Interviewer: The target is an acyl dehydratase from bacteria, and the binder is a small designed protein. What is the most distinctive residue at the site?

Designer: An arginine on one of the target's strands. It carries a positive charge right beside a phenylalanine, and a helix lined with methionines lies close by. A binder therefore has to satisfy a charge and cover greasy surface in the same small area. One caution applies throughout: the structures and the verdicts on binding all come from computation, and none of them has been measured.

Interviewer: Here are the two chains we start from.

Target: MSATAPATWEPGTTFSTVVIDNLPRSQIVQYAGASGDFNPIHTDEVYATAAAGLPSVFAHGMLTMGAAATMLQRLVGPAALRSYTARFAERVWPGDTLTASATLTDARHADDRLHLDLELTVTNQDGTVVLRGHAQATVPRHSGPGRPAATNRSEITSA
Starting binder: MDLEGLEERIDFDPDNPFPEEVIERIKEALKNPELPGSNNPDNDGDWIIMFIPDEDEDGDRILDIMAQVYDEEEGEDVGEYTTVKLK

Predicted complex (target, then binder):
């Protein structure tokens, strides 16, 4: 079904993966603890619905950004990601499934390195773009896109 | 993992995306020896900042930094992510 990753960095190539599957409210609570951002619109269902007029609590934008950062780090390598900027275009709700898609827009040679520009989108199950981003990475000249297999222990997600 | 003295061990890339005042907040927050992995209690002011300790492929210690601010001109939140090597 899915093709293997390309052996080289070719501009125009898109890499996609599901980064969140059926977002549980507990993950939002865990992120609140991790970030220190306890805004009740993320953490208090009664406040979110009764006081703020929302249909439910919703995820922090940086929860989504962090999930996509993990995908980017696996793609380019943990020390290779030089910058990554995102705009949080739409709210992410409990139950959402998010797919991160990174498109290599440029690959520039500099000595023994490649400088990569990537455009990133994160979409929900309805095709709505919830995050738009840009990333820059520097990789060895003869490297290729990585997609790490399972390690000695499971590293399926990280916030 | 010993995180004491981190604020003096960080060498920010001159092209980093953070404004100087955010860098100063990062340095001040890093004086706290109880910096949690993904926990960052310093969410004062316009920027929300989160620190993630990690290691690069050579086993050298790095710090991933995520920060968020509301962009009033565009009407949406903007997140920035960078990685710094620890000296």
């Amino acid at each position: 079904m899915s093709a293997t990753a390309p052996a080289t960095w070719e501009p125009g190539t898109t890499f996609s993966t599901v980064v969140i599957d059926n977002l549980p409210r507990s993950q939002i609570v865990q992120y609140a603890g991790a970030s220190g951002d306890f805004n009740p619109i993320h953490t208090d269902e009664v406040y979110a619905t009764a006081a703020a007029g929302l249909p439910s609590v919703f995820a922090h934008g940086m929860l989504t950004m962090g999930a996509a950062a993990t995908m980017l780090q696996r793609l380019v390598g943990p020390a290779a990601l030089r910058s990554y900027t995102a705009r949080f275009a739409e709210r992410v709700w409990p139950g959402d499934t998010l797919t991160a898609s990174a498109t290599l827009t440029d690959a520039r040679h500099a000595d023994d390195r490649l400088h990569l520009d990537l455009e990133l989108t994160v979409t929900n199950q309805d095709g709505t773009v919830v995050l738009r981003g840009h990333a820059q990475a520097t990789v060895p000249r003869h490297s290729g896109p990585g997609r790490p297999a399972a390690t000695n222990r499971s590293e399926i997600t990280s916030a | 993992m010993d995180l004491e003295g981190l604020e003096e061990r960080i060498d920010f890339d001159p092209d980093n995306p953070f404004p100087e005042e955010v860098i100063e907040r990062i340095k001040e927050a890093l004086k706290n020896p109880e910096l949690p992995g993904s926990n960052n209690p310093d969410n004062d002011g316009d920027w929300i900042i989160m620190f993630i300790p990690d290691e690069d492929e050579d086993g050298d210690r790095i710090l991933d930094i995520m920060a968020q601010v509301y962009d009033e001109e565009e009407g949406e939140d903007v997140g920035e992510y960078t990685t710094v090597k620890l000296k």

Designer: The arginine is the target's R87. In the starting model, the binder's D71 (strand 2) and E76 (strand 3) both form salt bridges with it. Strand 3 of the binder also pairs with the target strand through backbone hydrogen bonds, from D77 to F88, G79 to A86 and Y81 to Y84. M66 and Q68 on strand 2 cover the target's M62, with I48 and M50 on strand 1 alongside. This starting binder is our first reference.

Interviewer: Take I48 first, on strand 1, where it packs against the target's M62. Rate I48→N: helps, hurts, or neutral?

Designer: Neutral, by prediction, so the reference stays. N48 makes only slight contact with M62. Asparagine is smaller and more polar than isoleucine, so the lost contact is no surprise. That the loss costs so little suggests the isoleucine is contributing little here.

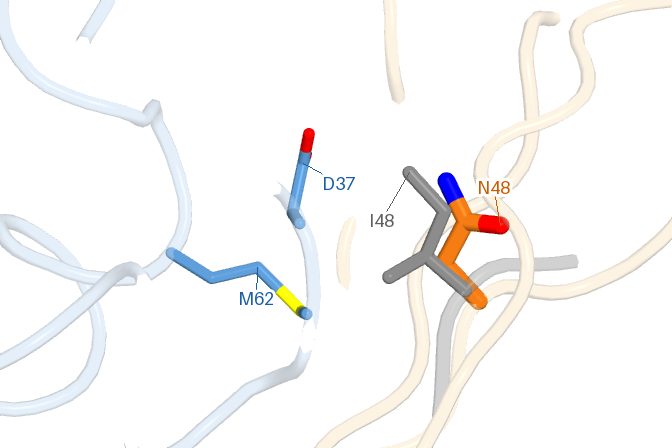
Close-up of I48→N, with the old side chain in gray, the new one in orange and the target's D37 and M62 in blue. Throughout, dashed lines are the polar contacts of just the one model drawn; the description keeps to bonds found in a majority of the models.

Interviewer: The next design pairs D71→L with Y81→K. D71 holds its salt bridge with R87. Y81, on strand 3, packs on the target's A69, L81 and Y84, hydrogen-bonds to Q73 and pairs with Y84 through the backbone. Does the pair do anything to binding at all?

Designer: Yes, the prediction is that it weakens it, and the reference is unchanged. The model finds no placement it trusts, so there are no new contacts to describe. Leucine cannot answer the charge on R87, and lysine brings a charge to a largely greasy spot. Either could be responsible, and this design can't separate them.

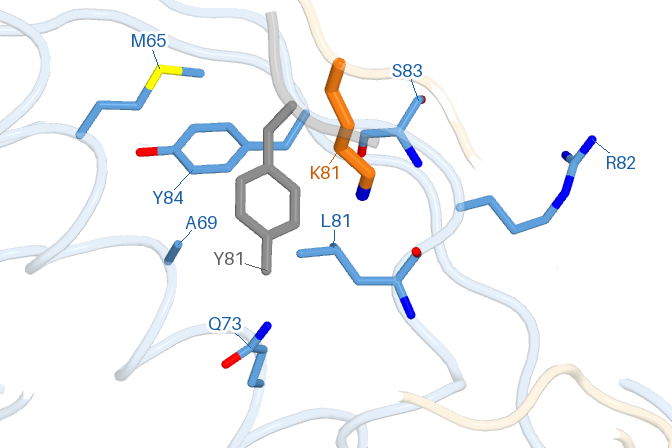
Close-up of Y81→K, laid onto the earlier design's pose, with the target's M65, A69, Q73, L81, R82, S83 and Y84.

Interviewer: Now M66→H with G79→Y. M66 sits on strand 2 against the target's M62 and G66, while G79 on strand 3 offers only its backbone, to A86. Tell me if the pair compromises binding.

Designer: Yes, binding is predicted to be compromised, and the reference holds. Again the complex has no dependable modelled pose. One likely factor is bulk: tyrosine puts a large ring where glycine has no side chain. The histidine is also more polar than the methionine it replaces, so the blame stays shared.

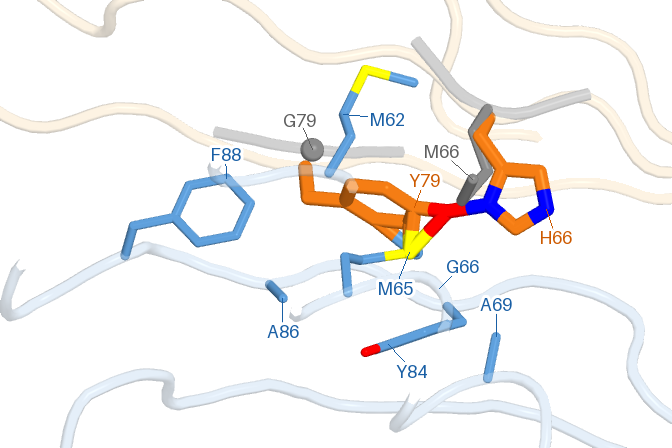
Close-up of M66→H and G79→Y, with the target's M62, M65, G66, A69, Y84, A86 and F88.

Interviewer: Next, Q68→N and E76→F together. Q68, on strand 2, lies against the target's M62 and F88, and E76 packs on R87 as well as bridging to it. Is the pair harmful or helpful to the complex with the target?

Designer: Harmful, according to the prediction, so we keep the reference. No reliable pose comes out. Phenylalanine removes a negative charge facing R87, which is a plausible cause, but asparagine is also shorter than glutamine and may reach less of the surface.

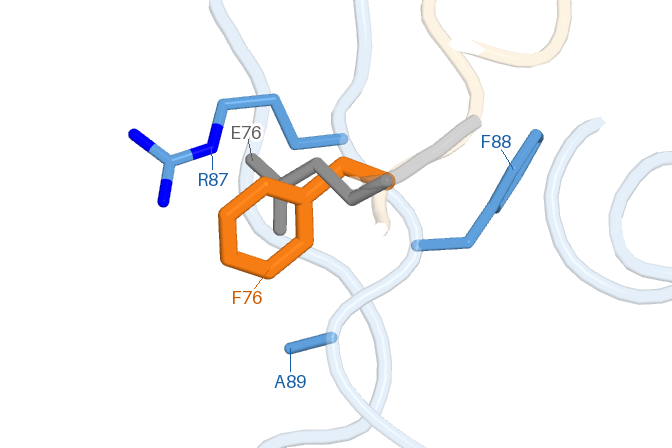
Close-up of E76→F, with the target's R87, F88 and A89.

Interviewer: D77 and E80 are both on strand 3. D77 pairs with the target's F88 through the backbone and packs on it, and E80 packs on T85. Rate D77→N with E80→Q: helps, hurts, or neutral?

Designer: Neutral in the predictions, and the reference stays put. N77 keeps both the backbone bond and the packing on F88, and Q80 still rests on T85. Each new side chain is close in size to the old one but has lost its charge, so charge seems to matter little at these two positions.

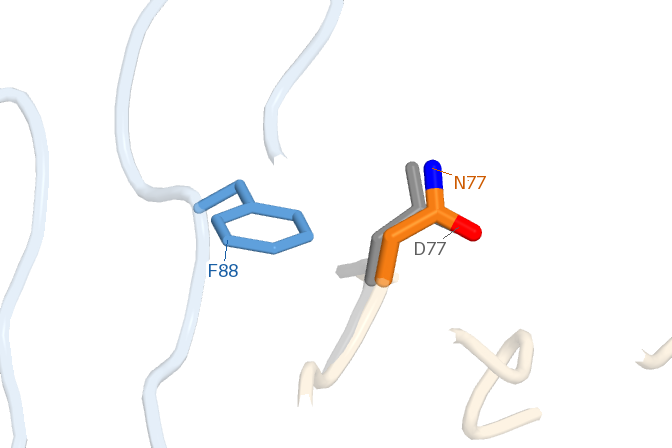
Close-up of D77→N, with the target's F88.

Interviewer: Back to Q68, this time alone, with its contacts to the target's M62 and F88. Does Q68→Y do anything to binding at all?

Designer: Yes, it is predicted to weaken it, and the reference remains. The model loses its confident placement of the binder. Since this is a single substitution, the effect belongs to position 68. Tyrosine is much bulkier than glutamine, and there may not be room for it between the two strands and the helix.

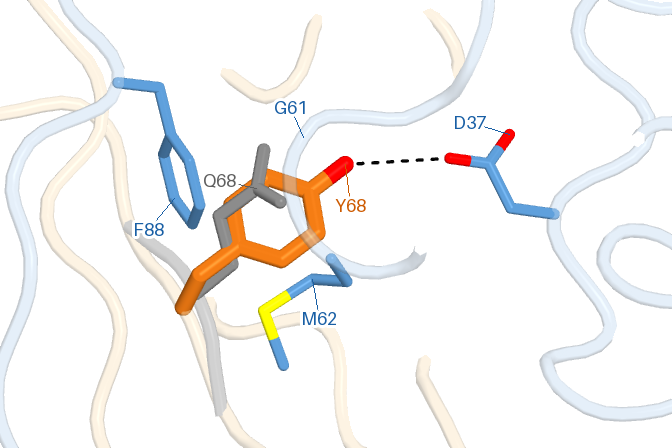
Close-up of Q68→Y, with the target's D37, G61, M62 and F88.

Interviewer: E76→W comes with D77→L. E76 bridges to the target's R87, and D77 pairs with and packs on F88. Tell me if these two compromise binding.

Designer: Yes, the computed binding is compromised, so the reference carries on. There is no pose worth reading contacts from. Tryptophan, like phenylalanine before it, takes the acid away from R87. The leucine at 77 could add to the harm, and nothing here isolates it.

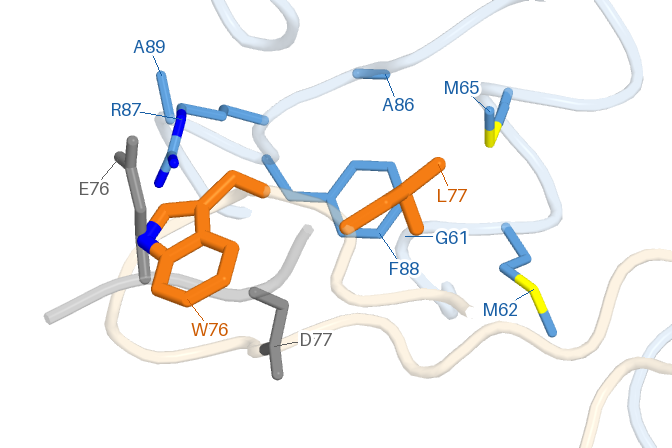
Close-up of E76→W and D77→L, laid onto the earlier design's pose, with the target's G61, M62, M65, A86, R87, F88 and A89.

Interviewer: Next is D15→E with Y81→E. D15, in a loop, has no steady contact with the target in the reference. Y81 has its packing on A69, L81 and Y84, its hydrogen bond to Q73 and its backbone pairing. Is the pair harmful or helpful to the complex with the target?

Designer: Harmful, by prediction, and the reference does not change. The model can't place this binder with any confidence. The likelier culprit is glutamate at 81, which sets a charge against mostly nonpolar neighbours, though D15→E is never tested by itself.

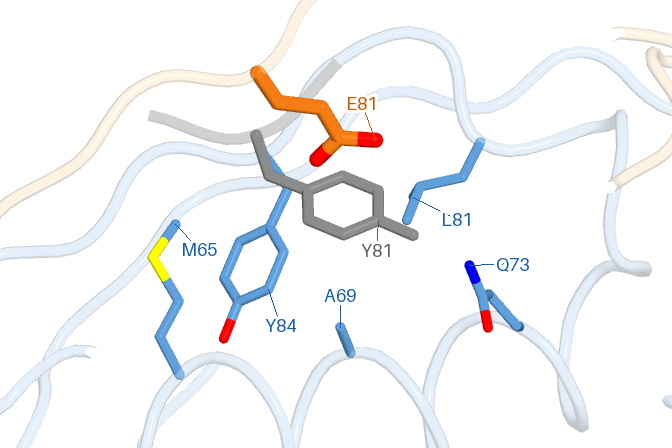
Close-up of Y81→E, laid onto the earlier design's pose, with the target's M65, A69, Q73, L81 and Y84.

Interviewer: Now Y81→F, together with S38→E. The tyrosine's contacts are as before, and S38, in a loop, pairs with the target's S35 through the backbone. Rate the two: helps, hurts, or neutral?

Designer: Neutral as predicted, so the reference stands. F81 keeps its packing on A69, L81 and Y84 and its backbone bond to Y84, but gives up the hydrogen bond to Q73. E38 only grazes G36. Elsewhere, the binder's P17 now packs on S83 and E57 on P78. Phenylalanine still offers an aromatic ring to the greasy neighbours, which probably explains why it is tolerated.

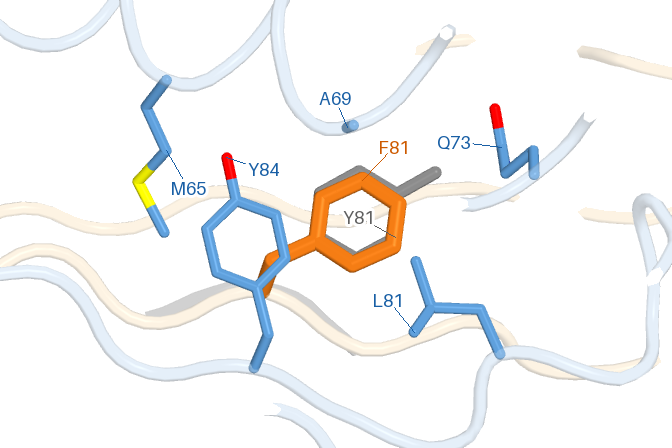
Close-up of Y81→F, with the target's M65, A69, Q73, L81 and Y84.

Interviewer: I49 on strand 1 hardly meets the target's S35, and A67 on strand 2 hardly meets M62. Do I49→H and A67→L do anything to binding at all?

Designer: Not really; the prediction is neutral, and the reference is kept. The contacts do change, because the whole binder shifts. H49 hydrogen-bonds to the target's Y31 and D37 and packs around them, S35 and M62. The binder's W47 reaches D37, and F51 reaches Y31 and A34. In exchange, I48 lets go of M62, and M50 of Y31 and S35. L67 still adds almost nothing. Gains and losses may simply cancel.

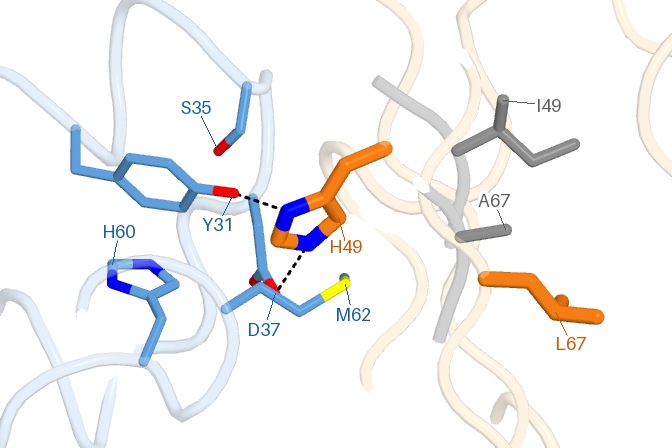
Close-up of I49→H and A67→L, with the target's Y31, S35, D37, H60 and M62.

Interviewer: D77 again, alone, with its backbone bond to the target's F88 and its packing there. Tell me if D77→S compromises binding.

Designer: No, binding is predicted to stay intact, at about the level of the reference, which we keep. S77 makes the same backbone bond and still packs on F88. Serine is small and uncharged, so the backbone probably matters more here than the acid does.

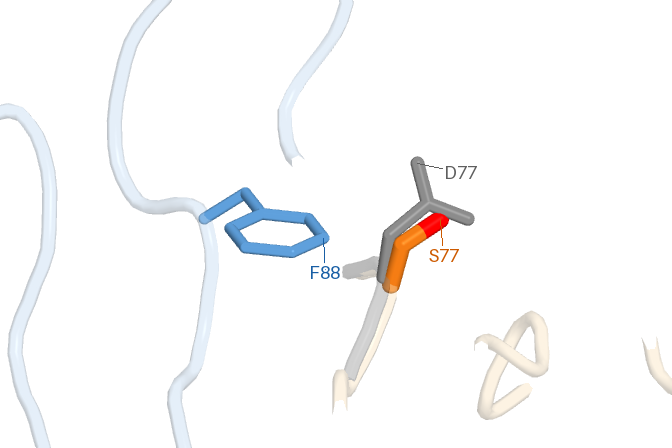
Close-up of D77→S, with the target's F88.

Interviewer: T82, near the end of strand 3, has a faint contact with the target's R82. Is T82→D harmful or helpful to the complex with the target?

Designer: Neither; it is predicted to be roughly neutral, and the reference stays. D82 has no steady contact with the target at all. An acid near an arginine might be expected to help, but in this model the two don't meet, so the opposite charge seems to earn nothing.

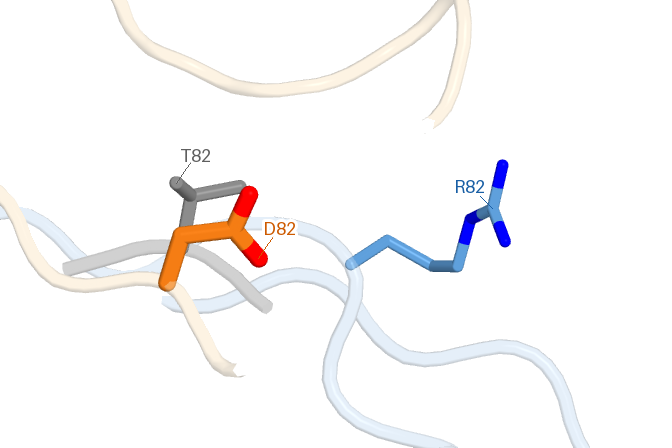
Close-up of T82→D, with the target's R82.

Interviewer: D71 by itself, then, with its salt bridge to the target's R87. Rate D71→A: helps, hurts, or neutral?

Designer: Hurts, by prediction, and the reference is retained. The trusted pose disappears with this one change. Alanine has no charge to offer R87, so the salt bridge looks important to the modelled complex, even with E76 still in place.

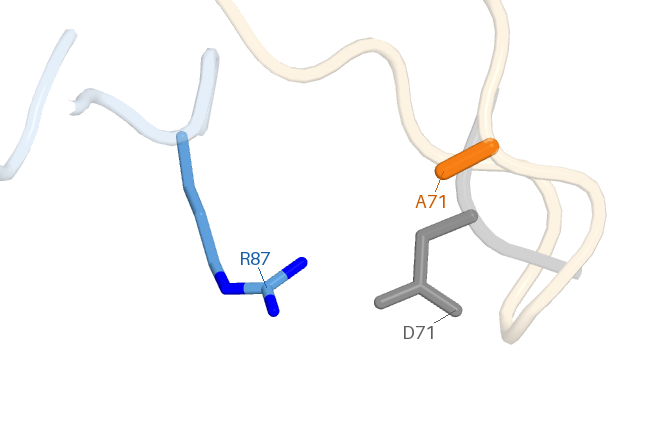
Close-up of D71→A, with the target's R87.

Interviewer: Two neighbours on strand 3 now: E80→Y and Y81→F. E80 packs on the target's T85, and Y81 has its packing, its bond to Q73 and its backbone pairing with Y84. Does the pair do anything to binding at all?

Designer: Yes, it is predicted to strengthen it by a large margin, and this design becomes the reference. Y80 packs on T85. F81 packs on A69, Q73, L81 and Y84 and keeps the backbone bond, without the side-chain bond to Q73. The binder's P17 and F18 now reach S83, and I62 reaches P78. More aromatic surface against the target strand is a reasonable explanation. The two substitutions come together, though, so neither can claim the gain.

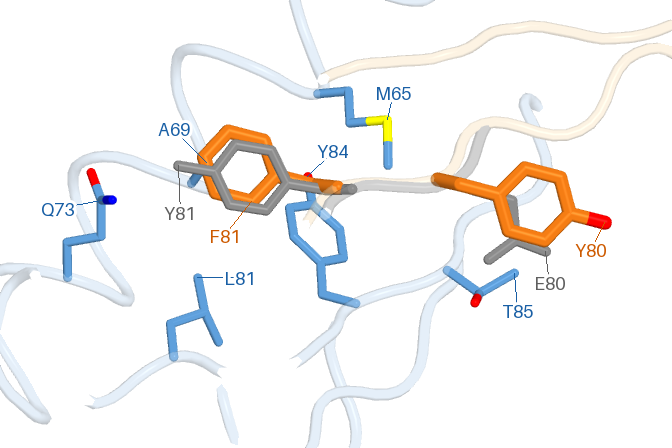
Close-up of E80→Y and Y81→F, with the target's M65, A69, Q73, L81, Y84 and T85.

Interviewer: On that new reference, R9→K is joined by I48→N. R9, in a loop, has no steady contact, and I48 now packs on the target's D37 as well as M62. Tell me if the pair compromises binding.

Designer: No, binding is predicted to be intact, level with the reference, which does not move. K9 is as detached as the arginine was. N48 keeps M62 but loses D37. As in the first design, a small polar residue seems acceptable at 48.

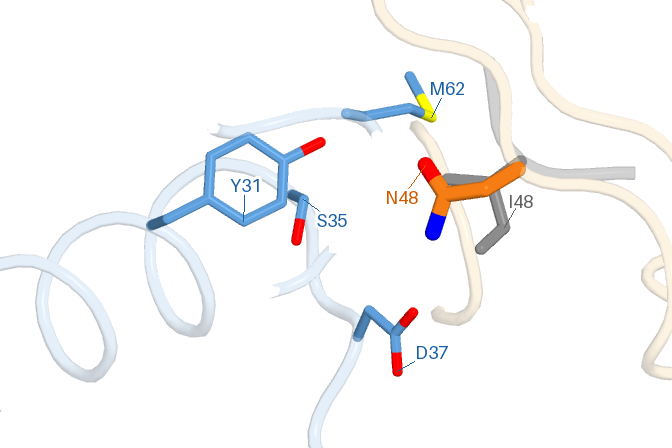
Close-up of I48→N, from the design that also carries R9→K, with the target's Y31, S35, D37 and M62.

Interviewer: G79 alone this time, with its backbone bond to the target's A86. Is G79→L harmful or helpful to the complex with the target?

Designer: Harmful, in the prediction, so the reference stays. Here the pose survives. L79 keeps the backbone bond and even packs on M65, A86 and F88, while the binder's Q68 loses F88. The contacts alone don't account for the drop. Crowding from a side chain where glycine has none is a possible reason.

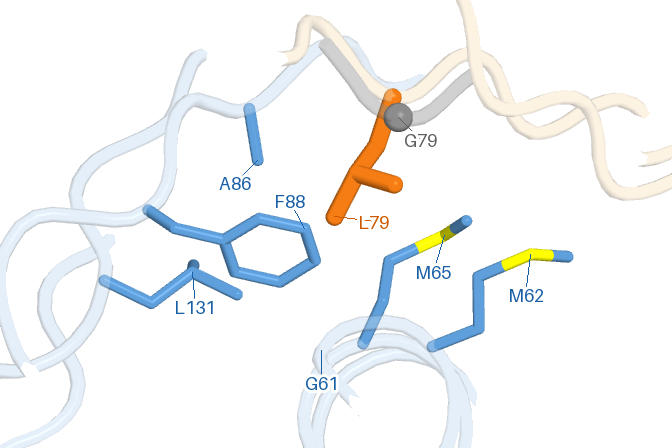
Close-up of G79→L, with the target's G61, M62, M65, A86, F88 and L131.

Interviewer: And I48→N without the lysine, on the same reference, where I48 touches the target's D37 and M62. Rate it: helps, hurts, or neutral?

Designer: Helps, by prediction, and clearly enough to make this design the reference. N48 still packs on M62 but not on D37. In the binder's loop, D11 gains a backbone hydrogen bond to R82. D13 trades its salt bridge with R82 for a hydrogen bond and packing on S83, and P17 leaves S83. I can't trace those loop changes to the asparagine. Given the two neutral results with this substitution, the gain deserves some doubt.

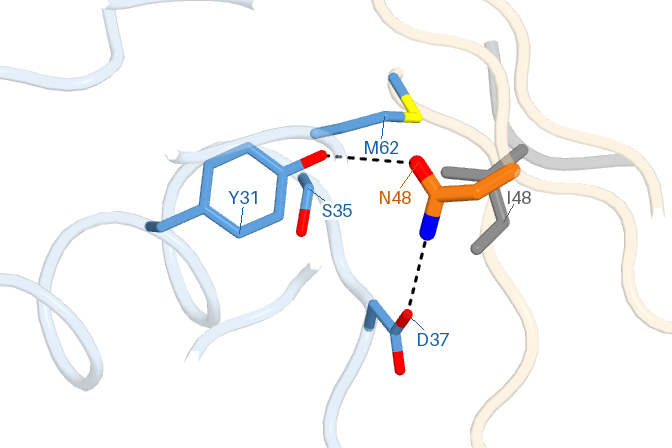
Close-up of I48→N on its own, with the target's Y31, S35, D37 and M62.

Interviewer: Now P41→A with T82→S. P41, in a loop, has no steady contact, and T82 now hydrogen-bonds to the target's R82. Do they do anything to binding at all?

Designer: Yes, they are predicted to weaken it, and the reference stays as it was. A41 just grazes G36, and S82 bonds to the backbone of R82. D13 regains its salt bridge with R82 but loses its packing there and its bond to S83, and D11 loses its backbone bond. The lost loop contacts may contribute, but the two substitutions can't be told apart.

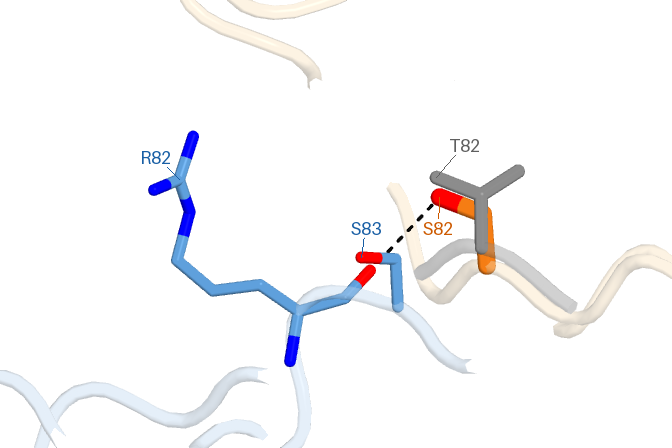
Close-up of T82→S, with the target's R82 and S83.

Interviewer: So which design comes out on top?

Designer: The one carrying I48→N, E80→Y and Y81→F. It is predicted to be far better than the starting binder.

Final binder: MDLEGLEERIDFDPDNPFPEEVIERIKEALKNPELPGSNNPDNDGDWNIMFIPDEDEDGDRILDIMAQVYDEEEGEDVGYFTTVKLK

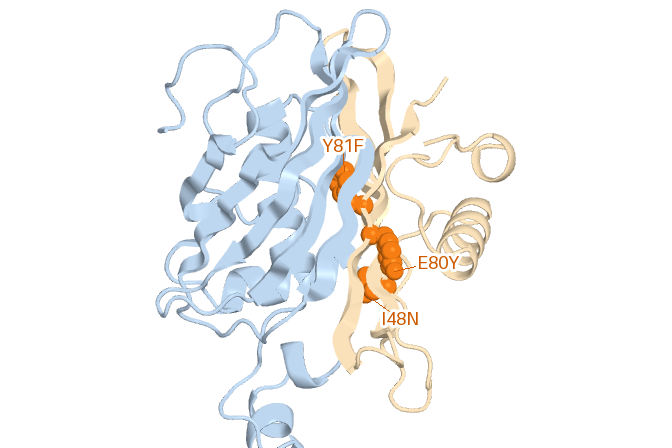
The whole final complex, with the target in pale blue, the binder in pale orange and the side chains that differ from the start as orange spheres.

Interviewer: What does this target want from a binder, then?

Designer: First, acids for R87. The predictions favor keeping D71, since alanine alone is enough to lose the pose. They also favor keeping E76, though its aromatic replacements were only tried alongside other changes.

Second, a strand that pairs cleanly with the target's strand from Y84 to F88. Position 79 should stay glycine: leucine alone is predicted to hurt, and tyrosine fails in a pair. Position 77 is more forgiving. Serine is tolerated alone and asparagine in a pair, while leucine appears only in a failing pair.

Third, an aromatic residue at 81, over A69, L81 and Y84. Phenylalanine does well there in the predictions, while the designs with lysine or glutamate do badly, each with a second change present. Tyrosine at 80, over T85, belongs to the strongest step, but its own share is unknown.

Fourth, a medium-sized residue at 68, between M62 and F88. Glutamine is the safe choice, and tyrosine is predicted to be too much. M66 covers the same helix and is best left alone, although histidine was never tested there by itself. Position 48, at the edge of M62, accepts asparagine and may gain from it.

Finally, the binder's loop from D11 to F18 offers polar and charged contacts to R82, S83, R108 and H134 in the final model. It is worth preserving, but its residues are almost untested. Above all, the predictions advise against removing the acids that face R87, placing charge at 81, or adding bulk at 79 or 68.